Biochemist: What is the target, and where does the binder sit?

Structural biologist: It is a DUF6036 domain-containing protein from Nitrospirota. The site is a largely hydrophobic loop and its neighbouring helices, with a strand at the edge. Every structure and outcome here is computed rather than measured.

Biochemist: The target sequence is: MFYEEIFKSLNKRHIDYVVVGGVALVLHGIVRLTADLDLMLSLEEKNIARFVDVMNEFGYKPRIPVKAEELLDPKKRDYWLKEKNMKVFSFYHPHEAISLIDIFIYEPVDYNELKKHSVKMKIGNFFVPVTSIDDLIRLKKISGRKQDIEDIKVLKEIKKYEKKQK

The starting minibinder is: SVLDMILKLGEEYPDFIKESQVKKLIEILKIKDKEEKLKEIEKLEKSVNKYLLKNGKPKASKELGLAVMEILQKIMQSN

The predicted pose of the binder on its target:
């Protein structure tokens, strides 16, 4: 339910995004506790501006002490990435304590290819673009954490299953 | 209530989640220590995912995955 209203607004505003991370795992059929919504956005200025408008509309605040509009500045994103080793910009809601909305501030993989490979998945009455199993594996290999290694194993089994269904 | 959601999960998805796993969710709901609760949730996740893969239904259970995610979030918010 909580994510449903966010996705509805993202779609209504024609924001160019792809769902990645834990919610993408769940939408591919992995059972997982996840509180965070992880997105990759097109980092074009107009697209980021529309996304910031949605965050403001729902009362989401930057987790770091900056204005959300600073996300639009590629020099600020580059500074955060290179000088602070910050790969995602996080939004929190004061009244939704465990929910973060994380957006990548750089392209660990090419965004246009990620979007091209994405799968539209039905949530309620609308569709959400979700990263492909292959691209989800690519992203998890880049991060390389212990949980990511386990997730890759399960994703490969799902991929095998889908091949057999052809 | 969260208990009602767990019971409804077992009624709606009998082909995708075992009765023992539904009972385990009820046990986890009663755990008060957050760190212990998270550890038991991780064990349950592995158990359910293994069961779904063994039975060849992981893709067909998107609705189950979303329902379980919501229940787990509410279990963590309880107390």
């Amino acid at each position: 339910m909580f994510y449903e209203e966010i996705f509805k607004s993202l779609n209504k505003r024609h924001i160019d995004y792809v769902v990645v991370g834990g919610v993408a795992l769940v939408l591919h059929g992995i059972v997982r506790l996840t509180a965070d919504l992880d997105l990759m956005l097109s980092l074009e200025e107009k697209n980021i501006a529309r996304f910031v408008d949605v965050m403001n509309e729902f009362g989401y605040k930057p987790r770091i002490p900056v204005k959300a509009e600073e996300l639009l500045d590629p020099k600020k994103r580059d500074y955060w990435l290179k000088e602070k080793n910050m790969k995602v910009f996080s939004f929190y809601h004061p009244h939704e304590a465990i929910s973060l909305i994380d957006i990548f501030i750089y392209e660990p993989v090419d965004y246009n290819e990620l979007k091209k490979h994405s799968v539209k998945m039905k949530i309620g009455n609308f569709f959400v673009p979700v990263t492909s199993i292959d691209d989800l594996i690519r992203l998890k290999k880049i991060s390389g954490r212990k949980q990511d290694i386990e997730d890759i194993k399960v994703l490969k089994e799902i991929k095998k299953y889908e091949k057999k269904q052809k | 209530s969260v208990l009602d959601m767990i019971l409804k999960l077992g009624e709606e998805y009998p082909d995708f989640i075992k009765e023992s796993q539904v009972k385990k969710l009820i046990e986890i709901l009663k755990i008060k220590d957050k760190e212990e609760k998270l550890k038991e949730i991780e064990k349950l996740e592995k158990s359910v995912n293994k069961y779904l893969l063994k039975n060849g239904k992981p893709k067909a259970s998107k609705e189950l995955g979303l329902a379980v995610m919501e229940i787990l979030q509410k279990i963590m918010q309880s107390n």

How do they meet?

Structural biologist: Binder helices 3 and 4 cover the target's Val26 and its loop from Val31 to Thr34. The binder loop between them reaches target Ile158, Tyr161 and Glu162.

Biochemist: Should D4K/K59G be avoided?

Structural biologist: Not necessarily; it is predicted to be neutral. Position 4, in helix 1, makes no lasting contact either way. Gly59 gives up the salt bridge to target Glu162, which seems dispensable here. The start remains the running best.

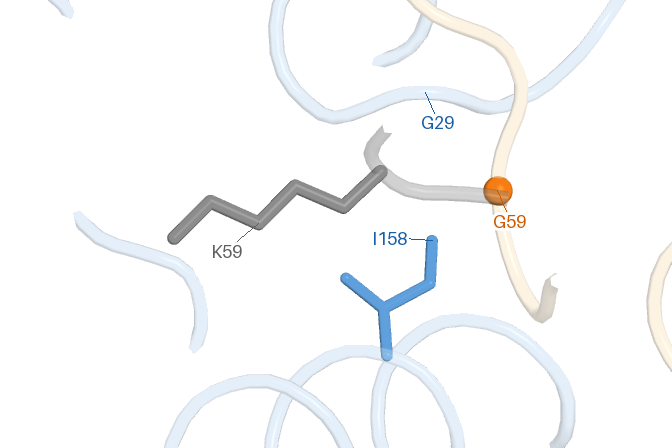
K59G near target Gly29 and Ile158, with the old binder overlaid on the new pose, the old side chain gray, the new orange and target residues blue. The close-ups each come from a single predicted structure, whose polar contacts are dashed; the text goes by what most predictions agree on, which may be fewer bonds.

Biochemist: Does E45Y/L72I make the association less stable?

Structural biologist: Yes, in the model. Tyr45 in helix 3 still lies against the target loop, but loses glutamate's salt bridge to target Arg32 and hydrogen bond to the Leu33 backbone. Ile72 keeps its contact with target Leu33. Two hydrogen bonds elsewhere also go, so lost polar anchoring may be the cost.

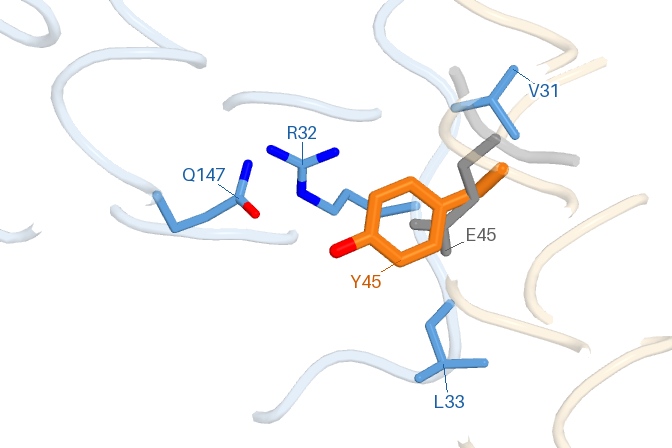
E45Y beside target Val31, Arg32, Leu33 and Gln147.

Biochemist: Say we engineered P58N/Q77G into the binder. Gain, loss, or no real change?

Structural biologist: A predicted loss. Binder Pro58 rests on target Ile158 and Tyr161, whereas polar asparagine keeps only Tyr161. Gly77 in helix 4 has no side chain to reach target Ile98. Either could be responsible.

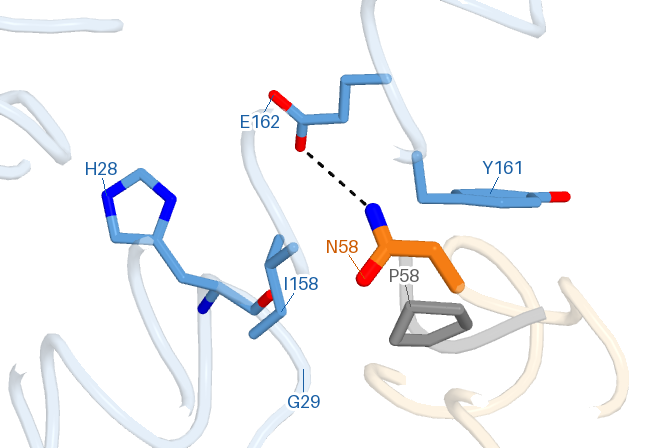
P58N with target Ile158, Tyr161 and Glu162.

Biochemist: How does K57R/M69F change affinity?

Structural biologist: The prediction leaves it about unchanged. In the binder loop, Arg57 adds packing on target Ile158 and Tyr161 and hydrogen bonds to Gly29 and Tyr161, though binder Lys59 loses its salt bridge. Phe69, like methionine, covers target Val26 and Thr34. The extra contacts bring no net benefit.

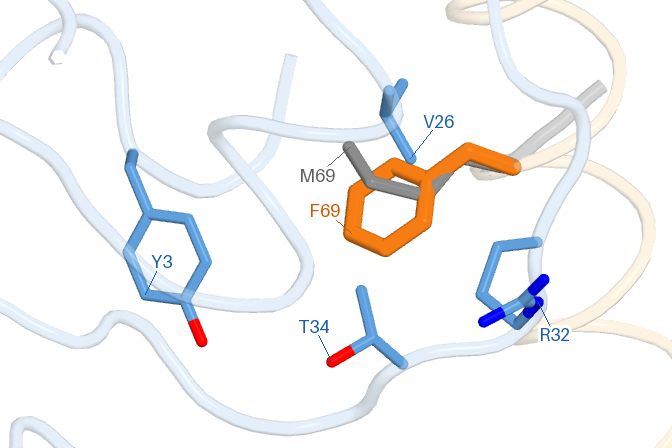
M69F among target Tyr3, Val26, Arg32 and Thr34.

Biochemist: Should E45M/N49I be avoided?

Structural biologist: Yes, predicted binding drops sharply, with no reliable placement of the binder. Its Glu45 and Asn49 normally hydrogen-bond to the target backbone at Leu33 and Val31. Hydrophobic replacements cannot, which plausibly unmoors helix 3.

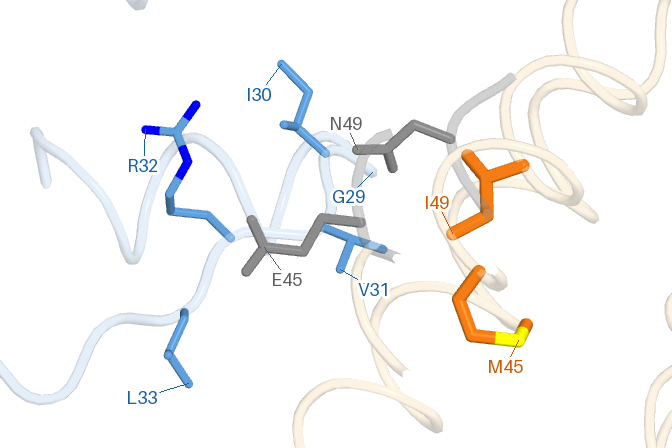
N49I and E45M along target Gly29 to Leu33.

Biochemist: Does K57T/Q77M make the association less stable?

Structural biologist: No, computed stability is about the same. Thr57 only grazes target Tyr161, as lysine does, and Met77 trades target Ile98 for Phe2. Both positions appear fairly tolerant.

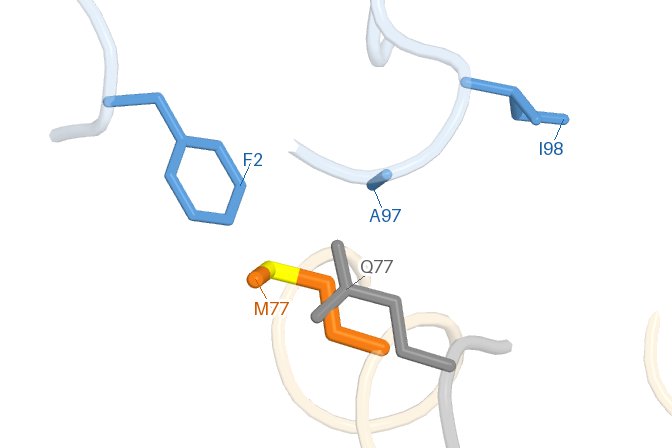
Q77M near target Phe2, Ala97 and Ile98.

Biochemist: Suppose we put in N49M/K57Y. Gain or loss?

Structural biologist: A modelled loss. Tyr57 gains packing on target Ile158 and Tyr161, but Met49 cannot make asparagine's hydrogen bond to the target Val31 backbone and hardly reaches that residue. Again the amide looks useful, though the pairing prevents certainty.

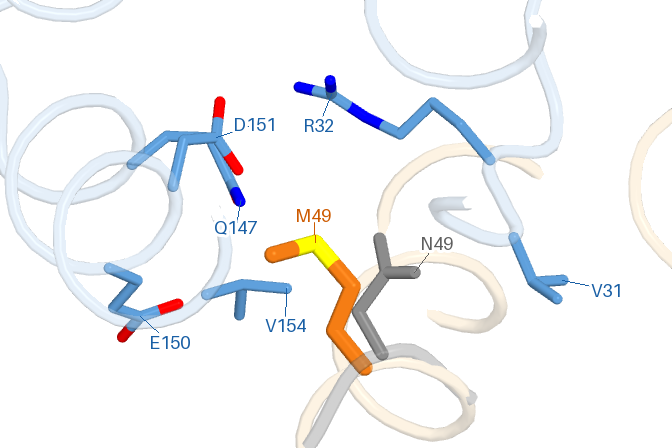
N49M near target Val31 and Val154, with the old binder overlaid on the new pose.

Biochemist: How does I41Q/G56D change affinity?

Structural biologist: It is expected to lower it. Gln41 keeps isoleucine's contact with target Leu33 and adds a hydrogen bond there. Asp56 loses glycine's backbone hydrogen bond to target Tyr161, while binder Glu45 and Val68 slip off target Val31. Perhaps the binder loop needs glycine's conformational freedom.

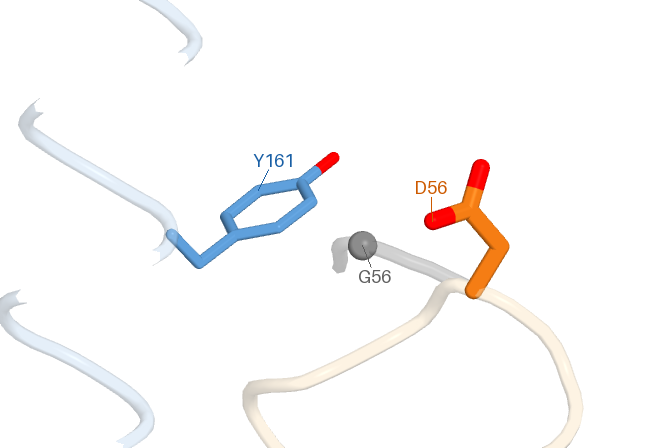
G56D beside target Tyr161.

Biochemist: Should G56M/G65W be avoided?

Structural biologist: Yes, predicted binding falls steeply and no convincing complex forms. Binder Gly65, in helix 4, just brushes target Val26, and tryptophan may be too large for the gap. Losing Gly56 could also contribute.

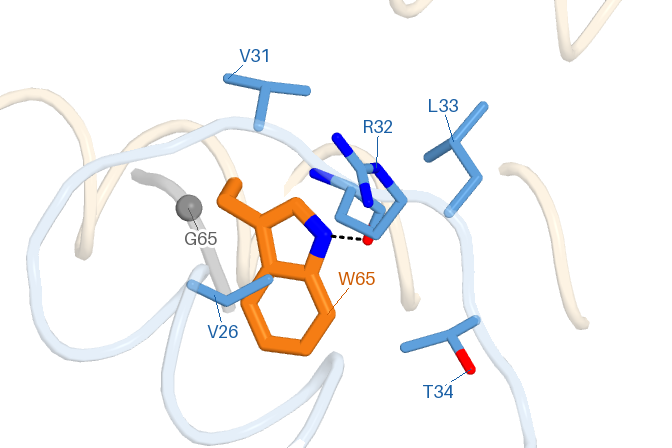
G65W with target Val26 and Val31 to Thr34.

Biochemist: Does G65T/M69L make the association less stable?

Structural biologist: No, it is predicted to become far more stable. Thr65 hydrogen-bonds to the target Val26 backbone and nestles against Val26, Gly29, Ile30 and Val31. A small side chain with a hydroxyl seems to suit this gap. Leu69 keeps methionine's contacts and adds target Leu33, so credit may be shared. This becomes the running best, and both changes carry forward.

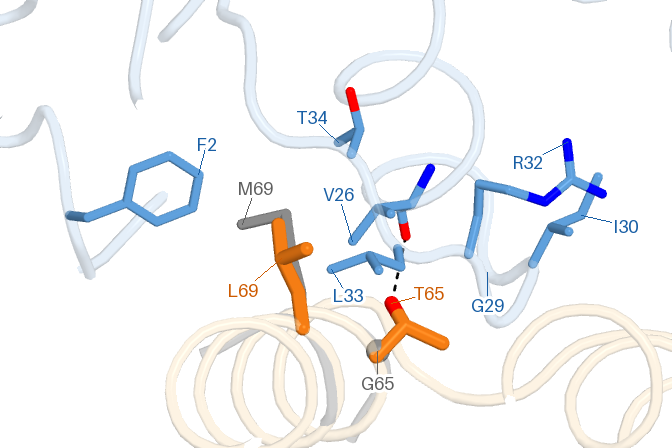
M69L and G65T against target Val26, Gly29, Ile30, Leu33 and Thr34.

Biochemist: Say we add E45Y/L66F to that. Gain, loss, or no real change?

Structural biologist: A large predicted loss. Tyr45 again forfeits both polar links to the target loop. In helix 4, Phe66 keeps target Met1 and Leu27 but exchanges Val26 for Ile123, so the ring may fit less well than leucine.

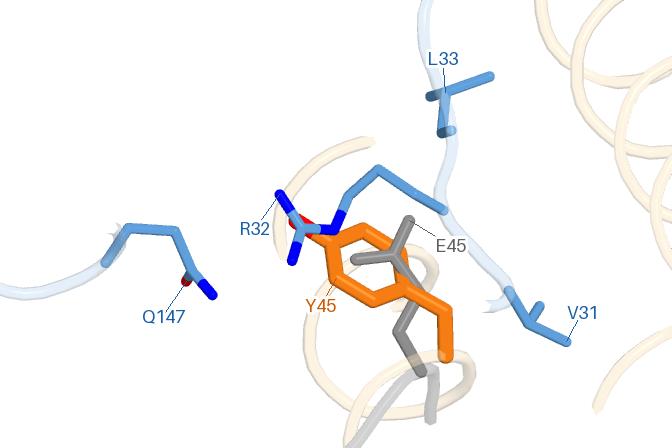
E45Y with target Val31, Arg32, Leu33 and Gln147.

Biochemist: How does F16E/N49D change affinity?

Structural biologist: The model lowers it greatly and cannot settle on an arrangement. In the running best, binder Phe16 and Asn49 both touch target Val31. These changes put negative charges beside that hydrophobic residue, and aspartate lacks the amide's hydrogen-bond donor. Either might be damaging.

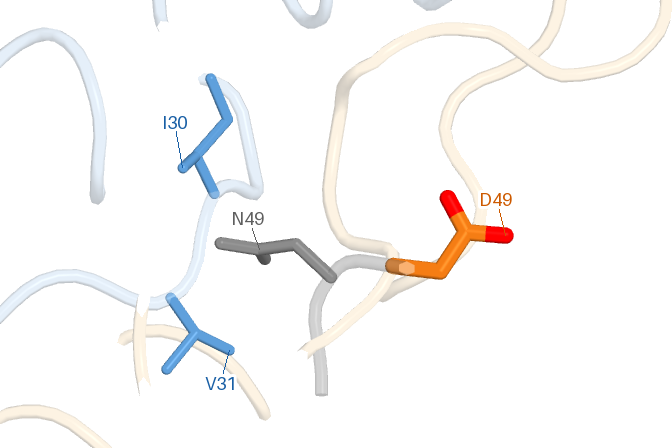
N49D near target Ile30 and Val31, with the variant overlaid on the earlier design's pose.

Biochemist: Should E45M/P58M be avoided?

Structural biologist: Yes, computed binding drops. Met45 still touches target Val31 and Arg32 but makes neither of glutamate's polar bonds. Met58 lets go of target Glu157 and Ile158 and only skims Tyr161. Proline may help by holding the binder loop in shape.

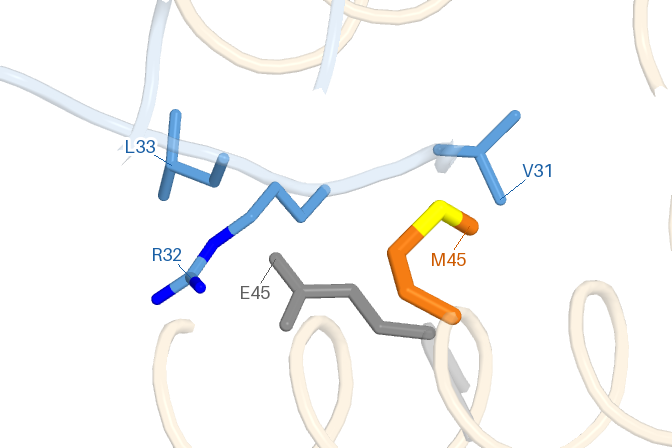
E45M beside target Val31, Arg32 and Leu33.

Biochemist: Does L66K/Q77R make the association less stable?

Structural biologist: Yes, much less in the prediction, and the binder shifts. Its Leu66 sits on target Met1, Val26 and Leu27, while lysine finds no lasting contact. Arg77 reaches target Phe2. Charge at that hydrophobic patch is the likelier problem.

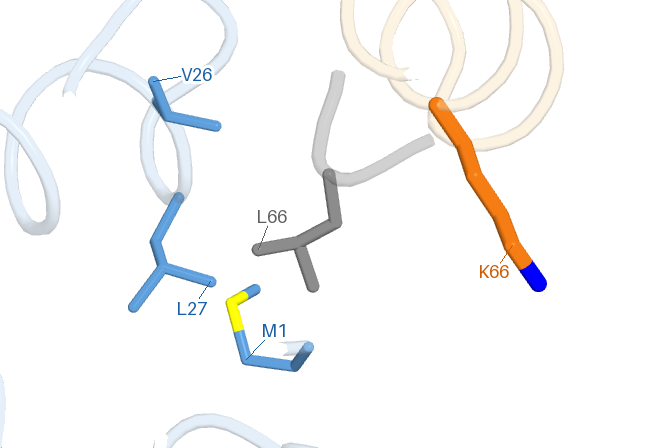
L66K by target Met1, Val26 and Leu27.

Biochemist: And if we engineered in G56N/L72M, gain or loss?

Structural biologist: A large modelled loss. Asn56 grazes target Tyr161 as glycine does, and Met72 stays on target Leu33. Binder Phe16 and Met76 lose their contacts with the target loop, but that hardly explains the size of the drop.

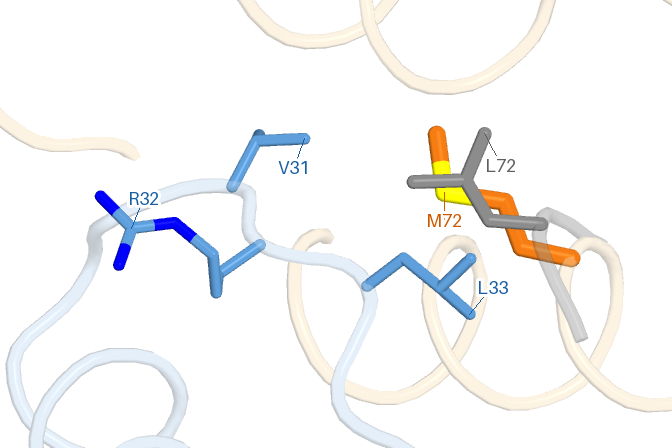
L72M near target Val31, Arg32 and Leu33.

Biochemist: How does L53F/K62P change affinity?

Structural biologist: It is predicted to raise it. In helix 3, Leu53 leans on target Glu157, whereas phenylalanine reaches Ile30, Ile158 and Tyr161, a better match for a nonpolar ring. Pro62 keeps only target Met121, losing lysine's hydrogen bond to Lys122, but may stiffen the start of helix 4. Binder Lys57 gains backbone hydrogen bonds to target Tyr161 and Gln165, although Glu45 loses its salt bridge. Neither change is isolated, and both enter the running best.

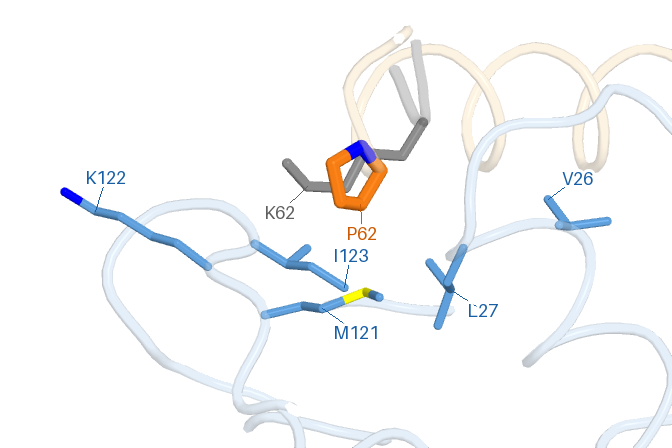
K62P near target Leu27, Met121, Lys122 and Ile123.

Biochemist: Should K59G/E70Q be avoided?

Structural biologist: Yes, predicted binding drops. Binder Lys59 now hydrogen-bonds to the target His28 backbone, packs on Tyr161 and pairs with Glu162, and glycine surrenders all that. In helix 4, Gln70 touches target Tyr3 but loses glutamate's contact with Met1 and hydrogen bond to the Phe2 backbone. K59G was part of a neutral variant earlier, so either lysine matters more now or Glu70 accounts for the loss.

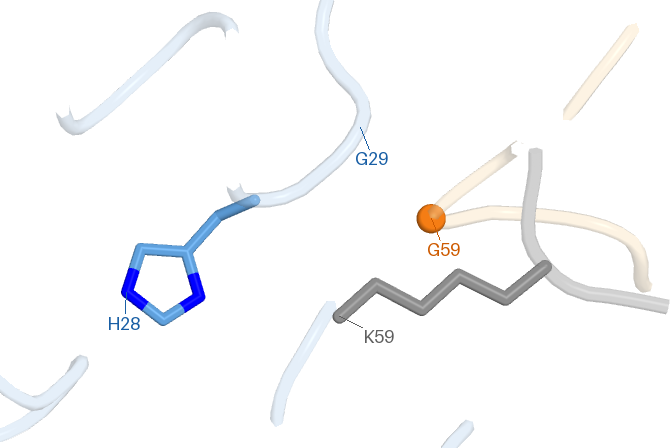
K59G near target His28 and Gly29, with the old binder overlaid on the new pose.

Biochemist: Which design is best overall?

Structural biologist: The one carrying L53F/K62P/G65T/M69L, with a confidently modelled interface and far better predicted binding than the start.

Its sequence is: SVLDMILKLGEEYPDFIKESQVKKLIEILKIKDKEEKLKEIEKLEKSVNKYLFKNGKPKASPELTLAVLEILQKIMQSN

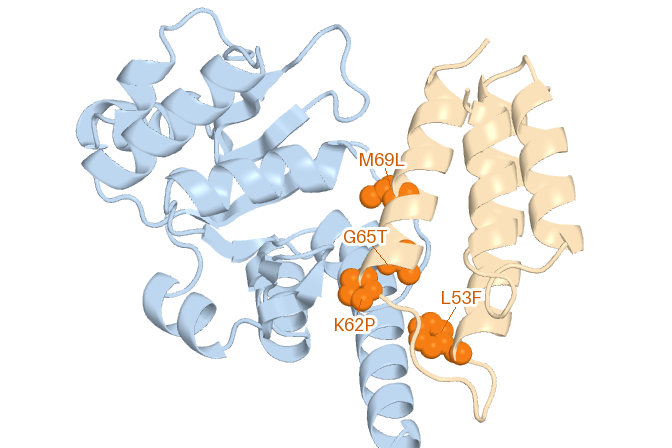
The final complex, with the target pale blue, the binder pale orange and changed side chains as orange spheres.

Biochemist: So what does this target want from a binder?

Structural biologist: The predictions favor hydrogen bonds to its exposed backbone, surrounded by close hydrophobic packing. Binder Glu45, Asn49 and Thr65 supply those bonds to target Leu33, Val31 and Val26; the Glu45 salt bridge seems less essential. Leucines at binder positions 66, 69 and 72 cover the surface around target Val26, Leu27 and Leu33, and Phe53 spans target Ile30, Ile158 and Tyr161. The binder loop fares best keeping Gly56, Pro58 and probably Lys59, with proline accommodated at 62 and some latitude at 57 and 77.

Since changes come in pairs, individual blame is inferred. Still, the models argue against hydrophobic replacements at 45 or 49, negative charge at 16 or 49, a bulky residue at 65, lysine or phenylalanine at 66, and replacing the glycine at 56.